# An antibody Fv at the tyrosine-centred face of a CHY-type domain

A tyrosine near the C-terminal end of the target was the most distinctive feature of this site: an aromatic ring with a polar hydroxyl, standing among hydrophobic residues and acidic ones. The target was a CHY-type domain-containing protein from *Salimicrobium*, and the binder was an antibody Fv with a heavy and a light chain. No binding was measured; the structures were modelled, and whether a mutation helped, hurt or made no difference was also judged by computation.

Target: MDIHGIRLDDKTRCRHYHNYEDVVAIKFYCCGEYYACIKCHEEMTEHEVEVWPSERQGESGIYCGNCRKEMAVEVYKEQTECPYCAHPFNAGCRFHFPYYFE

Starting design: VH: EVQLLESGGGVVQPGGSLRLSCAASGFTLSDYDMNWVRQAPGRGLEWVSAILYPTNRTYYADSVKGRFTISRDNSKNTLYLQMNSLRAEDTAVYYCAKQEPLDEYYPKIEHLAYWGQGTLVTVSS VL: DIVMTQSPLSLPVTPGEPASISCRSSQSLLYLNGLDPLDWYLQKPGQSPQLLIYLVSNRLSGVPDRFSGSGSGTDFTLKISRVEAEDVGVYYCMQIGPVSHTFGQGTRLEIK

In silico complex, binder last:
């Protein structure tokens, strides 16, 4: 599985967001590729960002860098921690949902 | 240094149109989420609209939805608010504001840290 | 839709005395791990709003330590330990959403 990002560590944390909880990578709807964050995608690609439409959010699109498992977008949006490994997610993550999802 | 300067305010009749501008200096405006906030005379602050980077998705308060359009021009480093079908209740000072991450632990929560001086829009009956 | 309600709306204060401004939200602002996306602004006479305190209690650089914020969930407070003449203006709390923001009605602080 290829996870893209700038100066990624082994838990998919990038240089932009590198706190203990910043383990989530997102599959971008526009290209189908995983990036650690919106800023990584913007710095590493030339195409415009497209967000996940509401009706497609039952599909896999979120990766936990701590346990290396994928989950559906809609499952992730309801979680405070990874449902598989219990690693906490950053409480600020939902403030970035408009960059990725309708 | 970050500076924001609004212009384009004035007096307009109900039903009329006006375009506000916010010229930015000290940063590349198109790399940030930008907001319009207004303040009716003698009243409090009301958020009006935002445009997000990099999606360029736009959002509006219910009170202006369908009548106002936020946009920006990268070549001019300028934010715009196109206001159509203006009403008396749209009379206000309009501010543009730049979002800024401030907290090391929660940088994804951004704050309206930089504001322009405002431009007055008067919708006379 | 979140409504932010401030009290009092008018606050006359004798210089050197404390002041306290209440901000209440119609719904809990609390996110996981105790995060409350609530900021405080001051609009001095004739000026644009300026950020004072972010995320409930963090003073912006240059804001005097006589200002303090506290609270959680639905109830938030801004305190000024000793009011000075330069503190005159209208104070707003603001709830931060992912895109939209909601201000309280404002509290006008005046010197008696």
């Amino acid at each position: 599985m290829d996870i893209h990002g700038i100066r990624l560590d082994d838990k998919t944390r990038c240089r932009h967001y590198h706190n203990y909880e910043d383990v989530v990578a997102i599959k971008f709807y526009c290209c189908g590729e995983y990036y650690a964050c919106i800023k990584c995608h913007e710095e590493m690609t030339e195409h415009e960002v497209e967000v996940w439409p509401s009706e497609r959010q039952g599909e896999s699109g979120i990766y936990c860098g701590n346990c290396r498992k994928e989950m559906a977008v809609e499952v992730y949006k309801e979680q405070t921690e990874c449902p598989y490994c219990a690693h906490p997610f950053n409480a600020g993550c939902r403030f970035h949902f408009p960059y990725y999802f309708e | 240094e970050v500076q924001l300067l609004e212009s384009g305010g004035g007096v307009v009749q109900p039903g009329g149109s006006l375009r506000l501008s916010c010229a930015a200096s000290g940063f590349t405006l198109s790399d940030y989420d930008m907001n319009w906030v207004r303040q009716a005379p003698g009243r409090g602050l009301e958020w009006v609209s935002a445009i997000l980077y990099p999606t360029n998705r736009t959002y509006y308060a219910d009170s202006v939805k369908g009548r106002f359009t936020i946009s920006r021009d990268n070549s001019k480093n300028t934010l715009y608010l196109q206001m159509n079908s203006l009403r008396a209740e749209d009379t206000a000072v309009y501010y543009c504001a730049k979002q800024e991450p401030l907290d090391e632990y929660y940088p994804k929560i951004e704050h309206l840290a930089y504001w322009g001086q405002g431009t007055l829009v008067t919708v006379s009956s | 839709d979140i409504v932010m309600t401030q009290s009092p709306l008018s606050l006359p204060v004798t210089p050197g005395e404390p002041a306290s401004i209440s901000c209440r939200s119609s719904q809990s602002l609390l996110y996981l791990n105790g995060l409350d996306p609530l900021d405080w602004y001051l609009q001095k006479p004739g000026q644009s709003p300026q950020l004072l305190i972010y995320l409930v209690s963090n003073r912006l650089s240059g804001v005097p330590d006589r200002f303090s914020g506290s609270g959680s969930g639905t109830d938030f407070t801004l305190k000024i330990s000793r009011v000075e003449a330069e503190d005159v203006g209208v104070y707003y709390c603001m709830q931060i959403g992912p895109v939209s923001h909601t201000f309280g009605q404002g509290t006008r602080l005046e010197i008696k």

Residues were numbered sequentially along each chain, not by an antibody scheme. The tyrosine was target Tyr99. In the starting model, heavy Asp33 hydrogen-bonded to it, and heavy Leu52 and Thr55 packed against it. Heavy CDR-H3 reached target Tyr17, Gly92, Phe95 and His96, while the light chain covered target Thr80, Ala91, Arg94, Phe95 and Pro98. Each mutant below was compared with the template, meaning the best design up to that point.

## The light-chain rim and the central tyrosine

The first mutant carried light Leu32→Ser, in CDR-L1. Predicted binding was essentially unchanged, and the template stayed as it was. Leu32 had packed on target Thr80, and the smaller, polar serine still did. A contact between heavy Tyr53 and target Glu42 disappeared from the model, without a visible cost. The greasy side chain probably contributed little at this position.

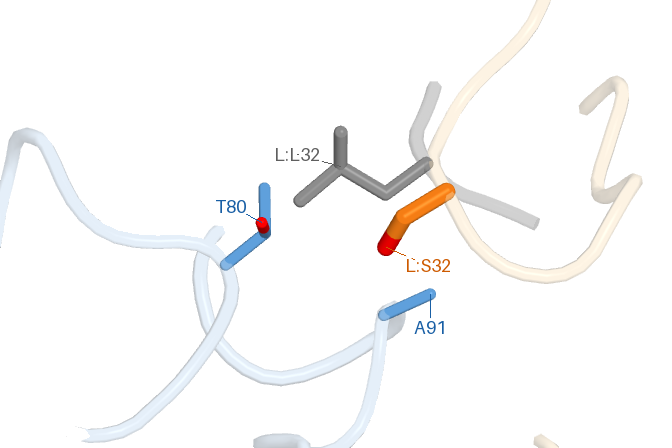
Close-up of light Leu32→Ser, with the old side chain in gray, the new one in orange, and target Thr80 and Ala91 in blue. The close-ups each come from a single predicted structure, whose polar contacts are dashed; the discussion ignores those that don't recur across predictions.

Heavy Asp33→Asn changed CDR-H1 at the central tyrosine. The mutant was superior by the score and became the new template. Asp33 had both hydrogen-bonded to and packed on target Tyr99; Asn33 kept the hydrogen bond, though the packing was no longer registered. Light Pro98 also gained a contact with target Phe95. Asparagine is close to aspartate in size but uncharged, so the gain may reflect relief from placing a negative charge at this contact.

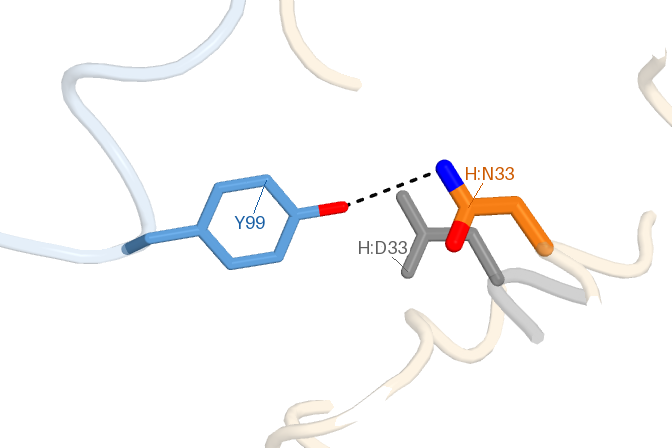
Close-up of heavy Asp33→Asn beside target Tyr99.

In light Pro37→Tyr, a compact CDR-L1 residue was exchanged for a large aromatic one. The modelled interaction became far weaker, and the mutation was not kept. Pro37 had packed on target Phe95, whereas Tyr37 could not be placed with confidence. The much bulkier side chain may simply not have been accommodated there.

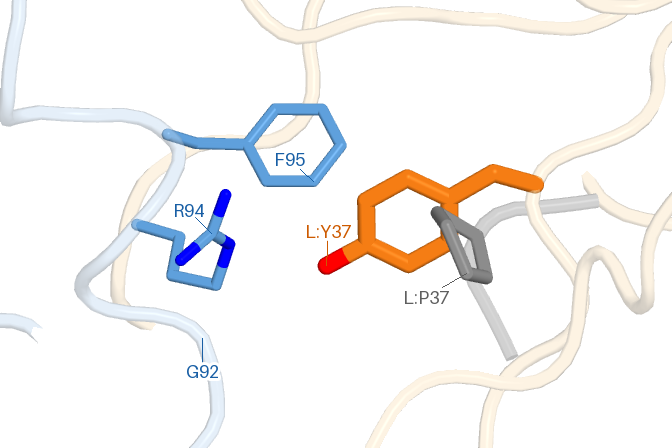
Close-up of light Pro37→Tyr, with target Gly92, Arg94 and Phe95.

## CDR-H3 and the neighbouring light-chain loops

Heavy Lys108→Tyr altered the part of CDR-H3 facing target Tyr17, Gly92 and His96. This mutant was much less likely to bind, by the model, and the template was retained. Yet the tyrosine kept all three of those contacts, added packing on target Asp22, Asn90 and Cys93, and hydrogen-bonded to Asp22. Heavy Tyr105 gained a hydrogen bond to target Glu21 as well. The contacts therefore did not explain the large predicted loss.

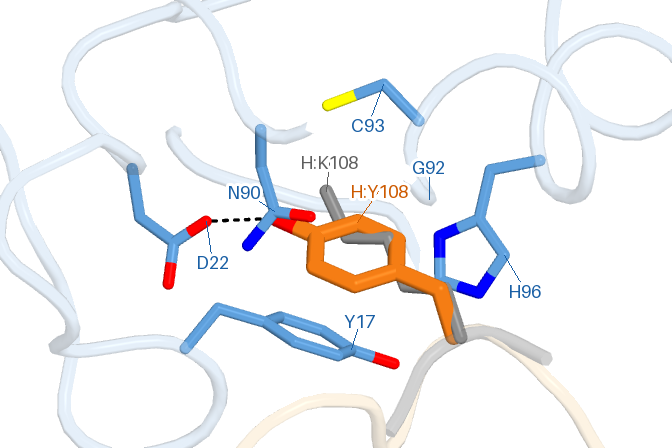
Close-up of heavy Lys108→Tyr, with target Tyr17, Asp22, Asn90, Gly92, Cys93 and His96.

Light Tyr31→Ser + light Gly97→Pro combined a change in CDR-L1 with one in CDR-L3. Predicted binding was reduced, so neither mutation was carried forward. Tyr31 had packed on target Arg94, but Ser31 made only marginal contact with it. Position 97 stayed at the fringe of target Phe95 before and after, while neighbouring light Pro98 lost its packing on that phenylalanine. Serine's small side chain offered less surface to Arg94, but the pair could not show which mutation did the harm.

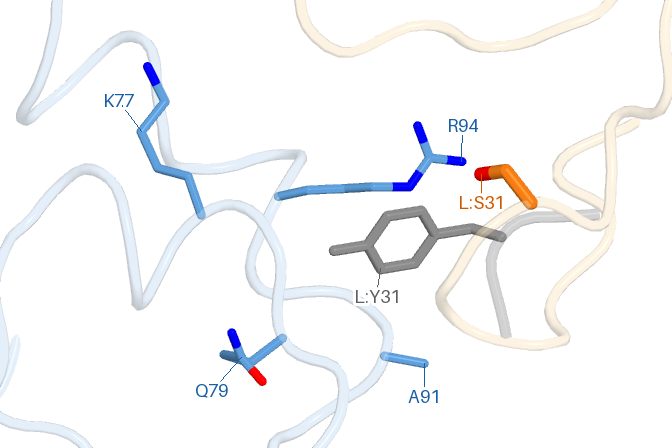
Close-up of light Tyr31→Ser, with target Lys77, Gln79, Ala91 and Arg94.

Light Leu35→Ser replaced another CDR-L1 leucine. The score barely distinguished this mutant from the template, which was left alone. Leu35 had packed on target Ala91; Ser35 held no steady contact with the target, and light Leu32 lost its packing on target Thr80. That both contacts could go at no predicted cost suggests they carried little of the binding.

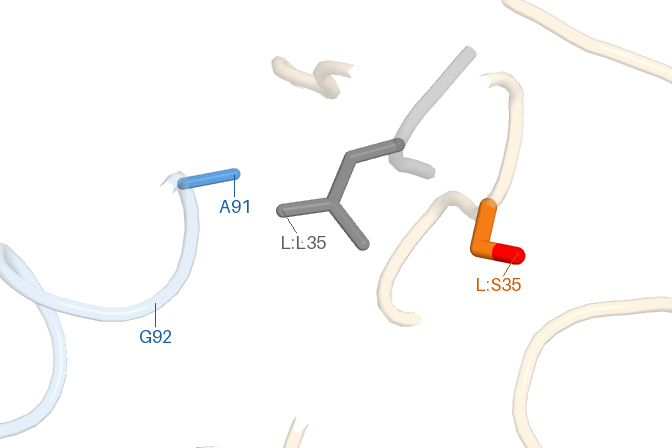
Close-up of light Leu35→Ser, with target Ala91 and Gly92.

## The CDR-H2 loop

Heavy Thr55→Val swapped a hydroxyl for a methyl group in CDR-H2. The modelled interaction got stronger, and Val55 entered the template. Both side chains packed on target Val49 and Tyr99, so the contact partners were the same. Heavy Arg57 additionally hydrogen-bonded to the backbone of target Phe101. A fully nonpolar side chain plausibly suited this hydrophobic contact better than threonine did.

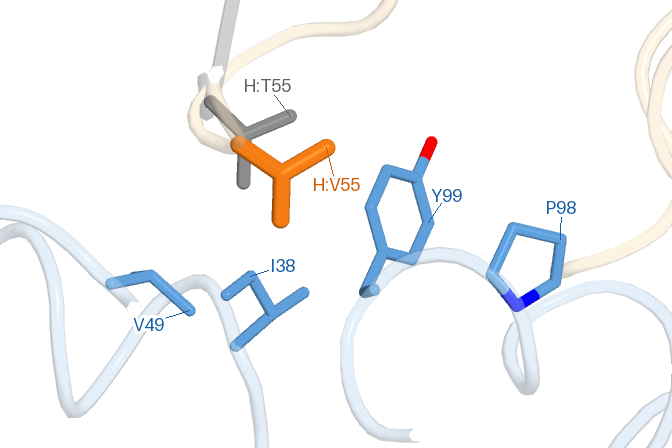
Close-up of heavy Thr55→Val, with target Ile38, Val49, Pro98 and Tyr99.

Heavy Pro54→Ala + heavy Asn56→Arg changed two nearby positions in the same loop. This mutant was predicted to bind better, and both mutations were carried forward together. Ala54 kept the packing of Pro54 on target Ile38 and Glu42 but gave up its contact with Tyr99. Asn56 had made no steady contact, whereas Arg56 packed on target Glu48 and formed a salt bridge with it. Around them, heavy Leu52 gained target Pro98, heavy Tyr53 gained target Ile38 and Tyr99, and heavy Arg57 lost target Val51. The new pairing of opposite charges was a likely contributor, although the two mutations were never separated.

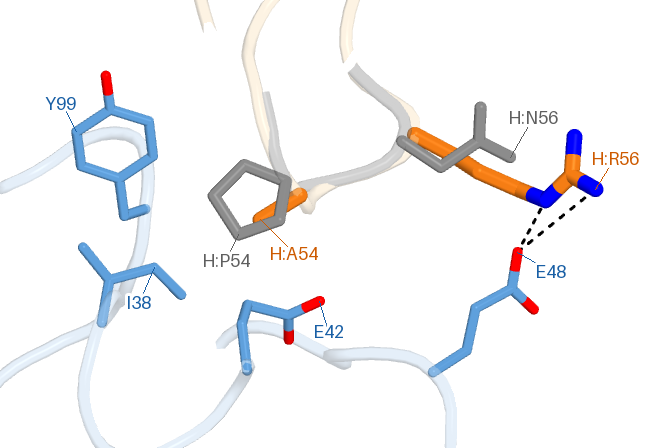
Close-up of heavy Pro54→Ala and heavy Asn56→Arg, with target Ile38, Glu42, Glu48 and Tyr99.

Heavy Tyr53→Ala cut a CDR-H2 side chain back to a single methyl group. The result was a predicted loss, and Tyr53 was retained. The tyrosine had packed on target Ile38, Glu42 and Tyr99; the alanine made only slight contact with Tyr99. Loss of the large aromatic surface was the probable reason.

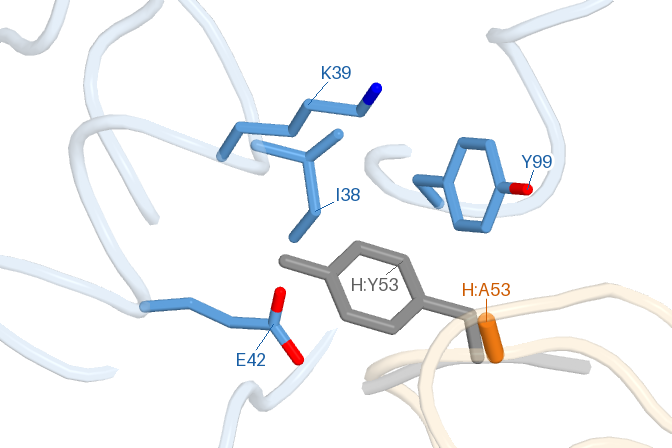
Close-up of heavy Tyr53→Ala, with target Ile38, Lys39, Glu42 and Tyr99.

Heavy Arg57→Trp replaced a charged side chain with a bulky aromatic one. By the score this mutant was greatly inferior, and it was set aside. Arg57 had hydrogen-bonded to the backbone of target Pro98 and Phe101, packed on Pro98, and formed a salt bridge with target Glu102. Trp57 packed only on target Val51, and heavy Ala54 lost its contact with target Glu42. Tryptophan carries no positive charge with which to answer Glu102, which probably accounted for part of the loss.

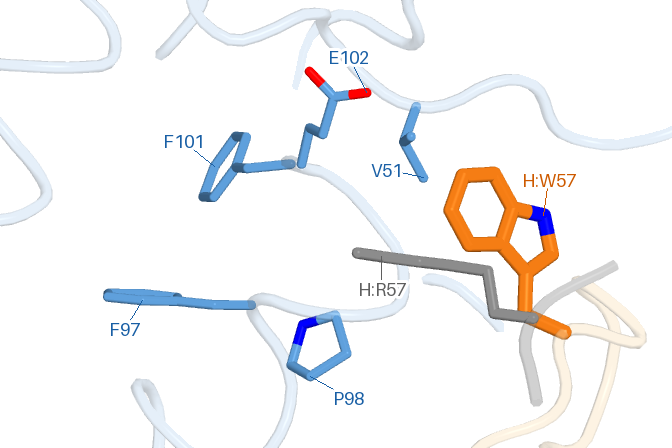
Close-up of heavy Arg57→Trp, with target Val51, Phe97, Pro98, Phe101 and Glu102.

## Positions revisited across both chains

Light Leu32→Ser was tested again, now on the altered template. Predicted binding once more held level, and leucine was kept. Both side chains packed on target Thr80, consistent with a position that tolerated either a nonpolar or a small polar residue.

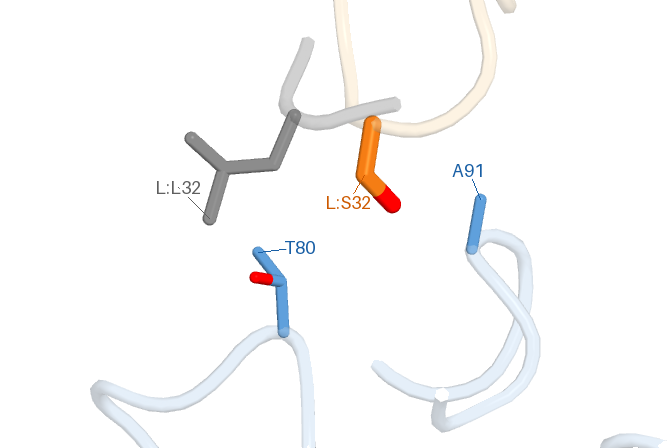
Close-up of light Leu32→Ser on the later template, with target Thr80 and Ala91.

Heavy Tyr53→Arg + heavy Lys108→Ser joined a CDR-H2 mutation to one in CDR-H3. The double mutant showed a large predicted loss and was not adopted. Arg53 formed a salt bridge with target Glu42 and still packed on Tyr99, but the contact with target Ile38 was gone. Ser108 hydrogen-bonded to the backbone of target Gly92 and kept packing on His96, while losing Tyr17; heavy Ile109 also lost Gly92. The new polar contacts evidently did not compensate for the rest, but the loss could not be assigned to either mutation.

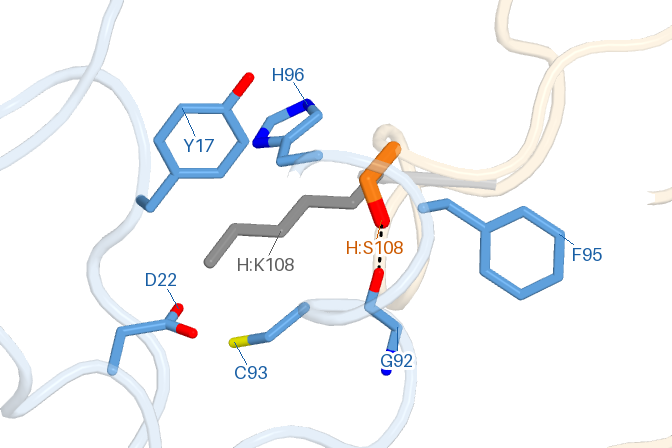
Close-up of heavy Lys108→Ser, with target Tyr17, Asp22, Gly92, Cys93, Phe95 and His96.

Heavy Asn33→Ser + heavy Leu52→Met altered two residues beside the central tyrosine. The pair was less likely to bind, by the model, and the template stood. Ser33 preserved the hydrogen bond to target Tyr99, and Met52 packed on target Pro98 and Tyr99 just as Leu52 had. Heavy Arg57 exchanged packing on Pro98 for packing on target Val51. These modest shifts did not clearly explain the result, nor did they show which mutation was responsible.

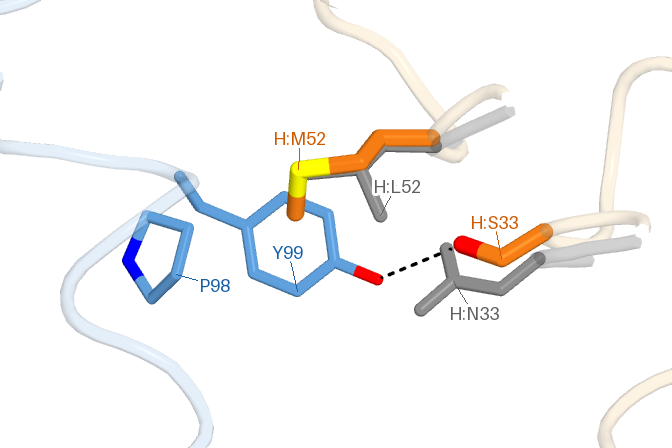
Close-up of heavy Leu52→Met and heavy Asn33→Ser, with target Pro98 and Tyr99.

Light Tyr31→Leu put an aliphatic side chain opposite target Arg94. Predicted binding was neither improved nor reduced to any meaningful degree, and the tyrosine remained. Leu31 kept the packing on Arg94 and added target Phe95. A sizeable nonpolar side chain therefore seemed sufficient here, without any need for an aromatic ring.

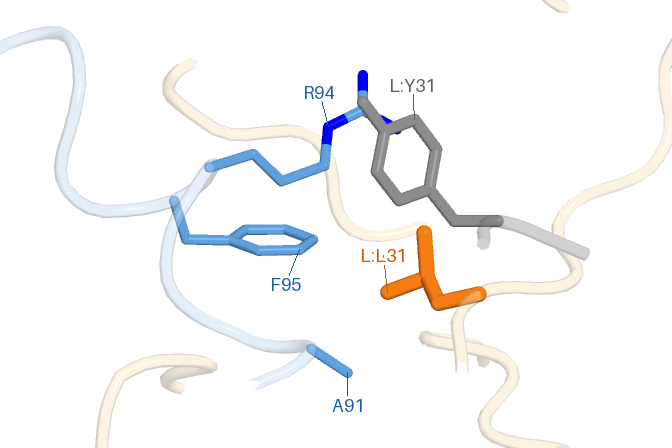
Close-up of light Tyr31→Leu, with target Ala91, Arg94 and Phe95.

## The heavy-chain contacts around the helices

Heavy Asn33→Gln + heavy Tyr53→Lys changed CDR-H1 and CDR-H2 together. The modelled interaction weakened severely, and neither mutation was taken up. Asn33 had hydrogen-bonded to target Tyr99, and Tyr53 had packed on target Ile38, Glu42 and Tyr99. Neither replacement had a reliable position in the model. The longer amide and the loss of the aromatic ring may both have mattered, but their effects were not separated.

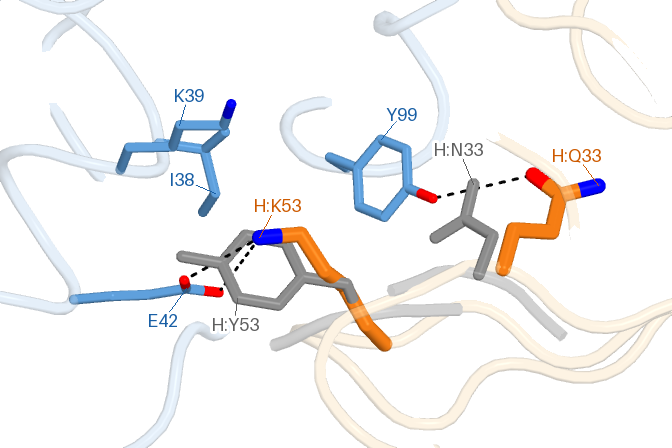
Close-up of heavy Tyr53→Lys and heavy Asn33→Gln, with target Ile38, Lys39, Glu42 and Tyr99.

Heavy Tyr53→Trp exchanged one large aromatic residue for another. The mutant scored on a par with the template, which was kept. Trp53 retained target Ile38, Glu42 and Tyr99, added packing on target Lys39, and hydrogen-bonded to Tyr99. Heavy Ala54 meanwhile traded Glu42 for Tyr99. Shared size and aromaticity probably explained why the two were interchangeable.

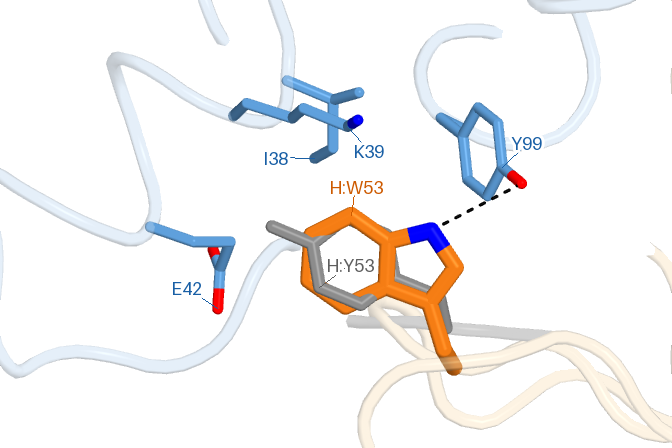
Close-up of heavy Tyr53→Trp, with target Ile38, Lys39, Glu42 and Tyr99.

Heavy Ile109→Val trimmed a branched aliphatic side chain in CDR-H3. Predicted binding was preserved, with no reason to replace the template. Val109 still packed on target Phe95 but no longer on Gly92. The retained nonpolar contact with Phe95 may have been enough.

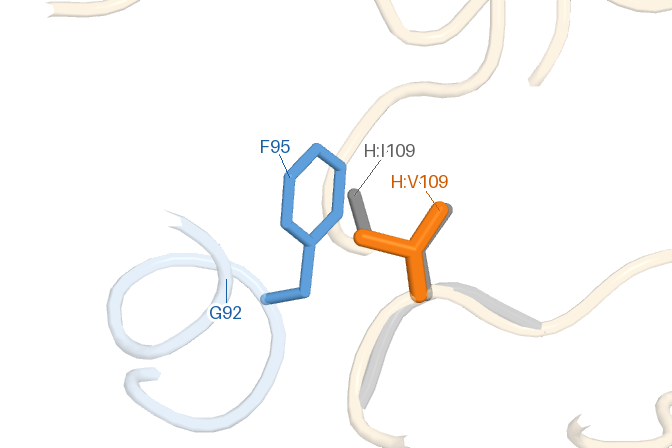
Close-up of heavy Ile109→Val, with target Gly92 and Phe95.

## The resulting complex

The best design overall was the template carrying heavy Asp33→Asn, Pro54→Ala, Thr55→Val and Asn56→Arg. Its predicted binding was far better than that of the starting design, and its interface was modelled with confidence.

Best design: VH: EVQLLESGGGVVQPGGSLRLSCAASGFTLSDYNMNWVRQAPGRGLEWVSAILYAVRRTYYADSVKGRFTISRDNSKNTLYLQMNSLRAEDTAVYYCAKQEPLDEYYPKIEHLAYWGQGTLVTVSS VL: DIVMTQSPLSLPVTPGEPASISCRSSQSLLYLNGLDPLDWYLQKPGQSPQLLIYLVSNRLSGVPDRFSGSGSGTDFTLKISRVEAEDVGVYYCMQIGPVSHTFGQGTRLEIK

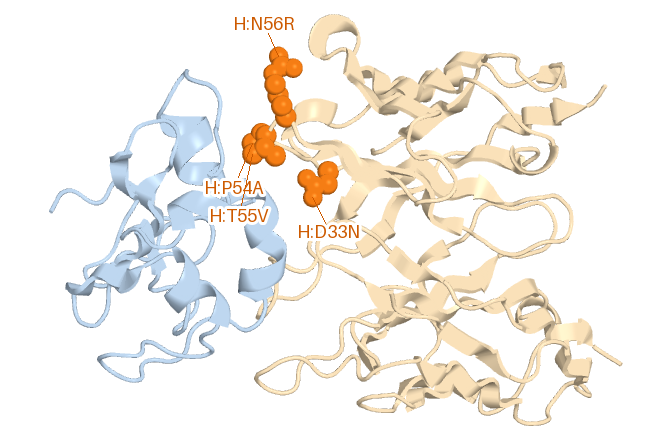
The whole final complex, with the target in pale blue, the binder in pale orange, and the side chains that differ from the start as orange spheres.

## What this target wanted from a binder

The predictions favored a heavy chain built around target Tyr99. At heavy 33, asparagine was preferred to aspartate; serine and glutamine appeared only in weaker double mutants, so their own effects stayed uncertain. At heavy 53, a large aromatic side chain was favored: tyrosine and tryptophan were equivalent, and alanine was worse. Arginine and lysine also fared badly there, but only alongside other mutations. Valine was favored over threonine at heavy 55, against target Val49 and Tyr99.

Charge mattered at the acidic edge. The predictions supported keeping heavy Arg57, which faced target Glu102, and avoiding tryptophan there. Arginine at heavy 56 was a promising partner for target Glu48, though its benefit was never separated from that of alanine at heavy 54. In CDR-H3, lysine at heavy 108 was best left in place: tyrosine was much worse despite more contacts, and serine was tested only in a poor pair. Either isoleucine or valine served at heavy 109.

The light chain offered more freedom at some positions than at others. Serine was tolerated at light 32 and 35, and leucine matched tyrosine at light 31, where serine was doubtful. Light Pro37, against target Phe95, was better not replaced by tyrosine. Overall, the predictions favored nonpolar and aromatic surface around Tyr99 and positive charge toward Glu48 and Glu102, and they warned against judging a mutation by its number of contacts alone.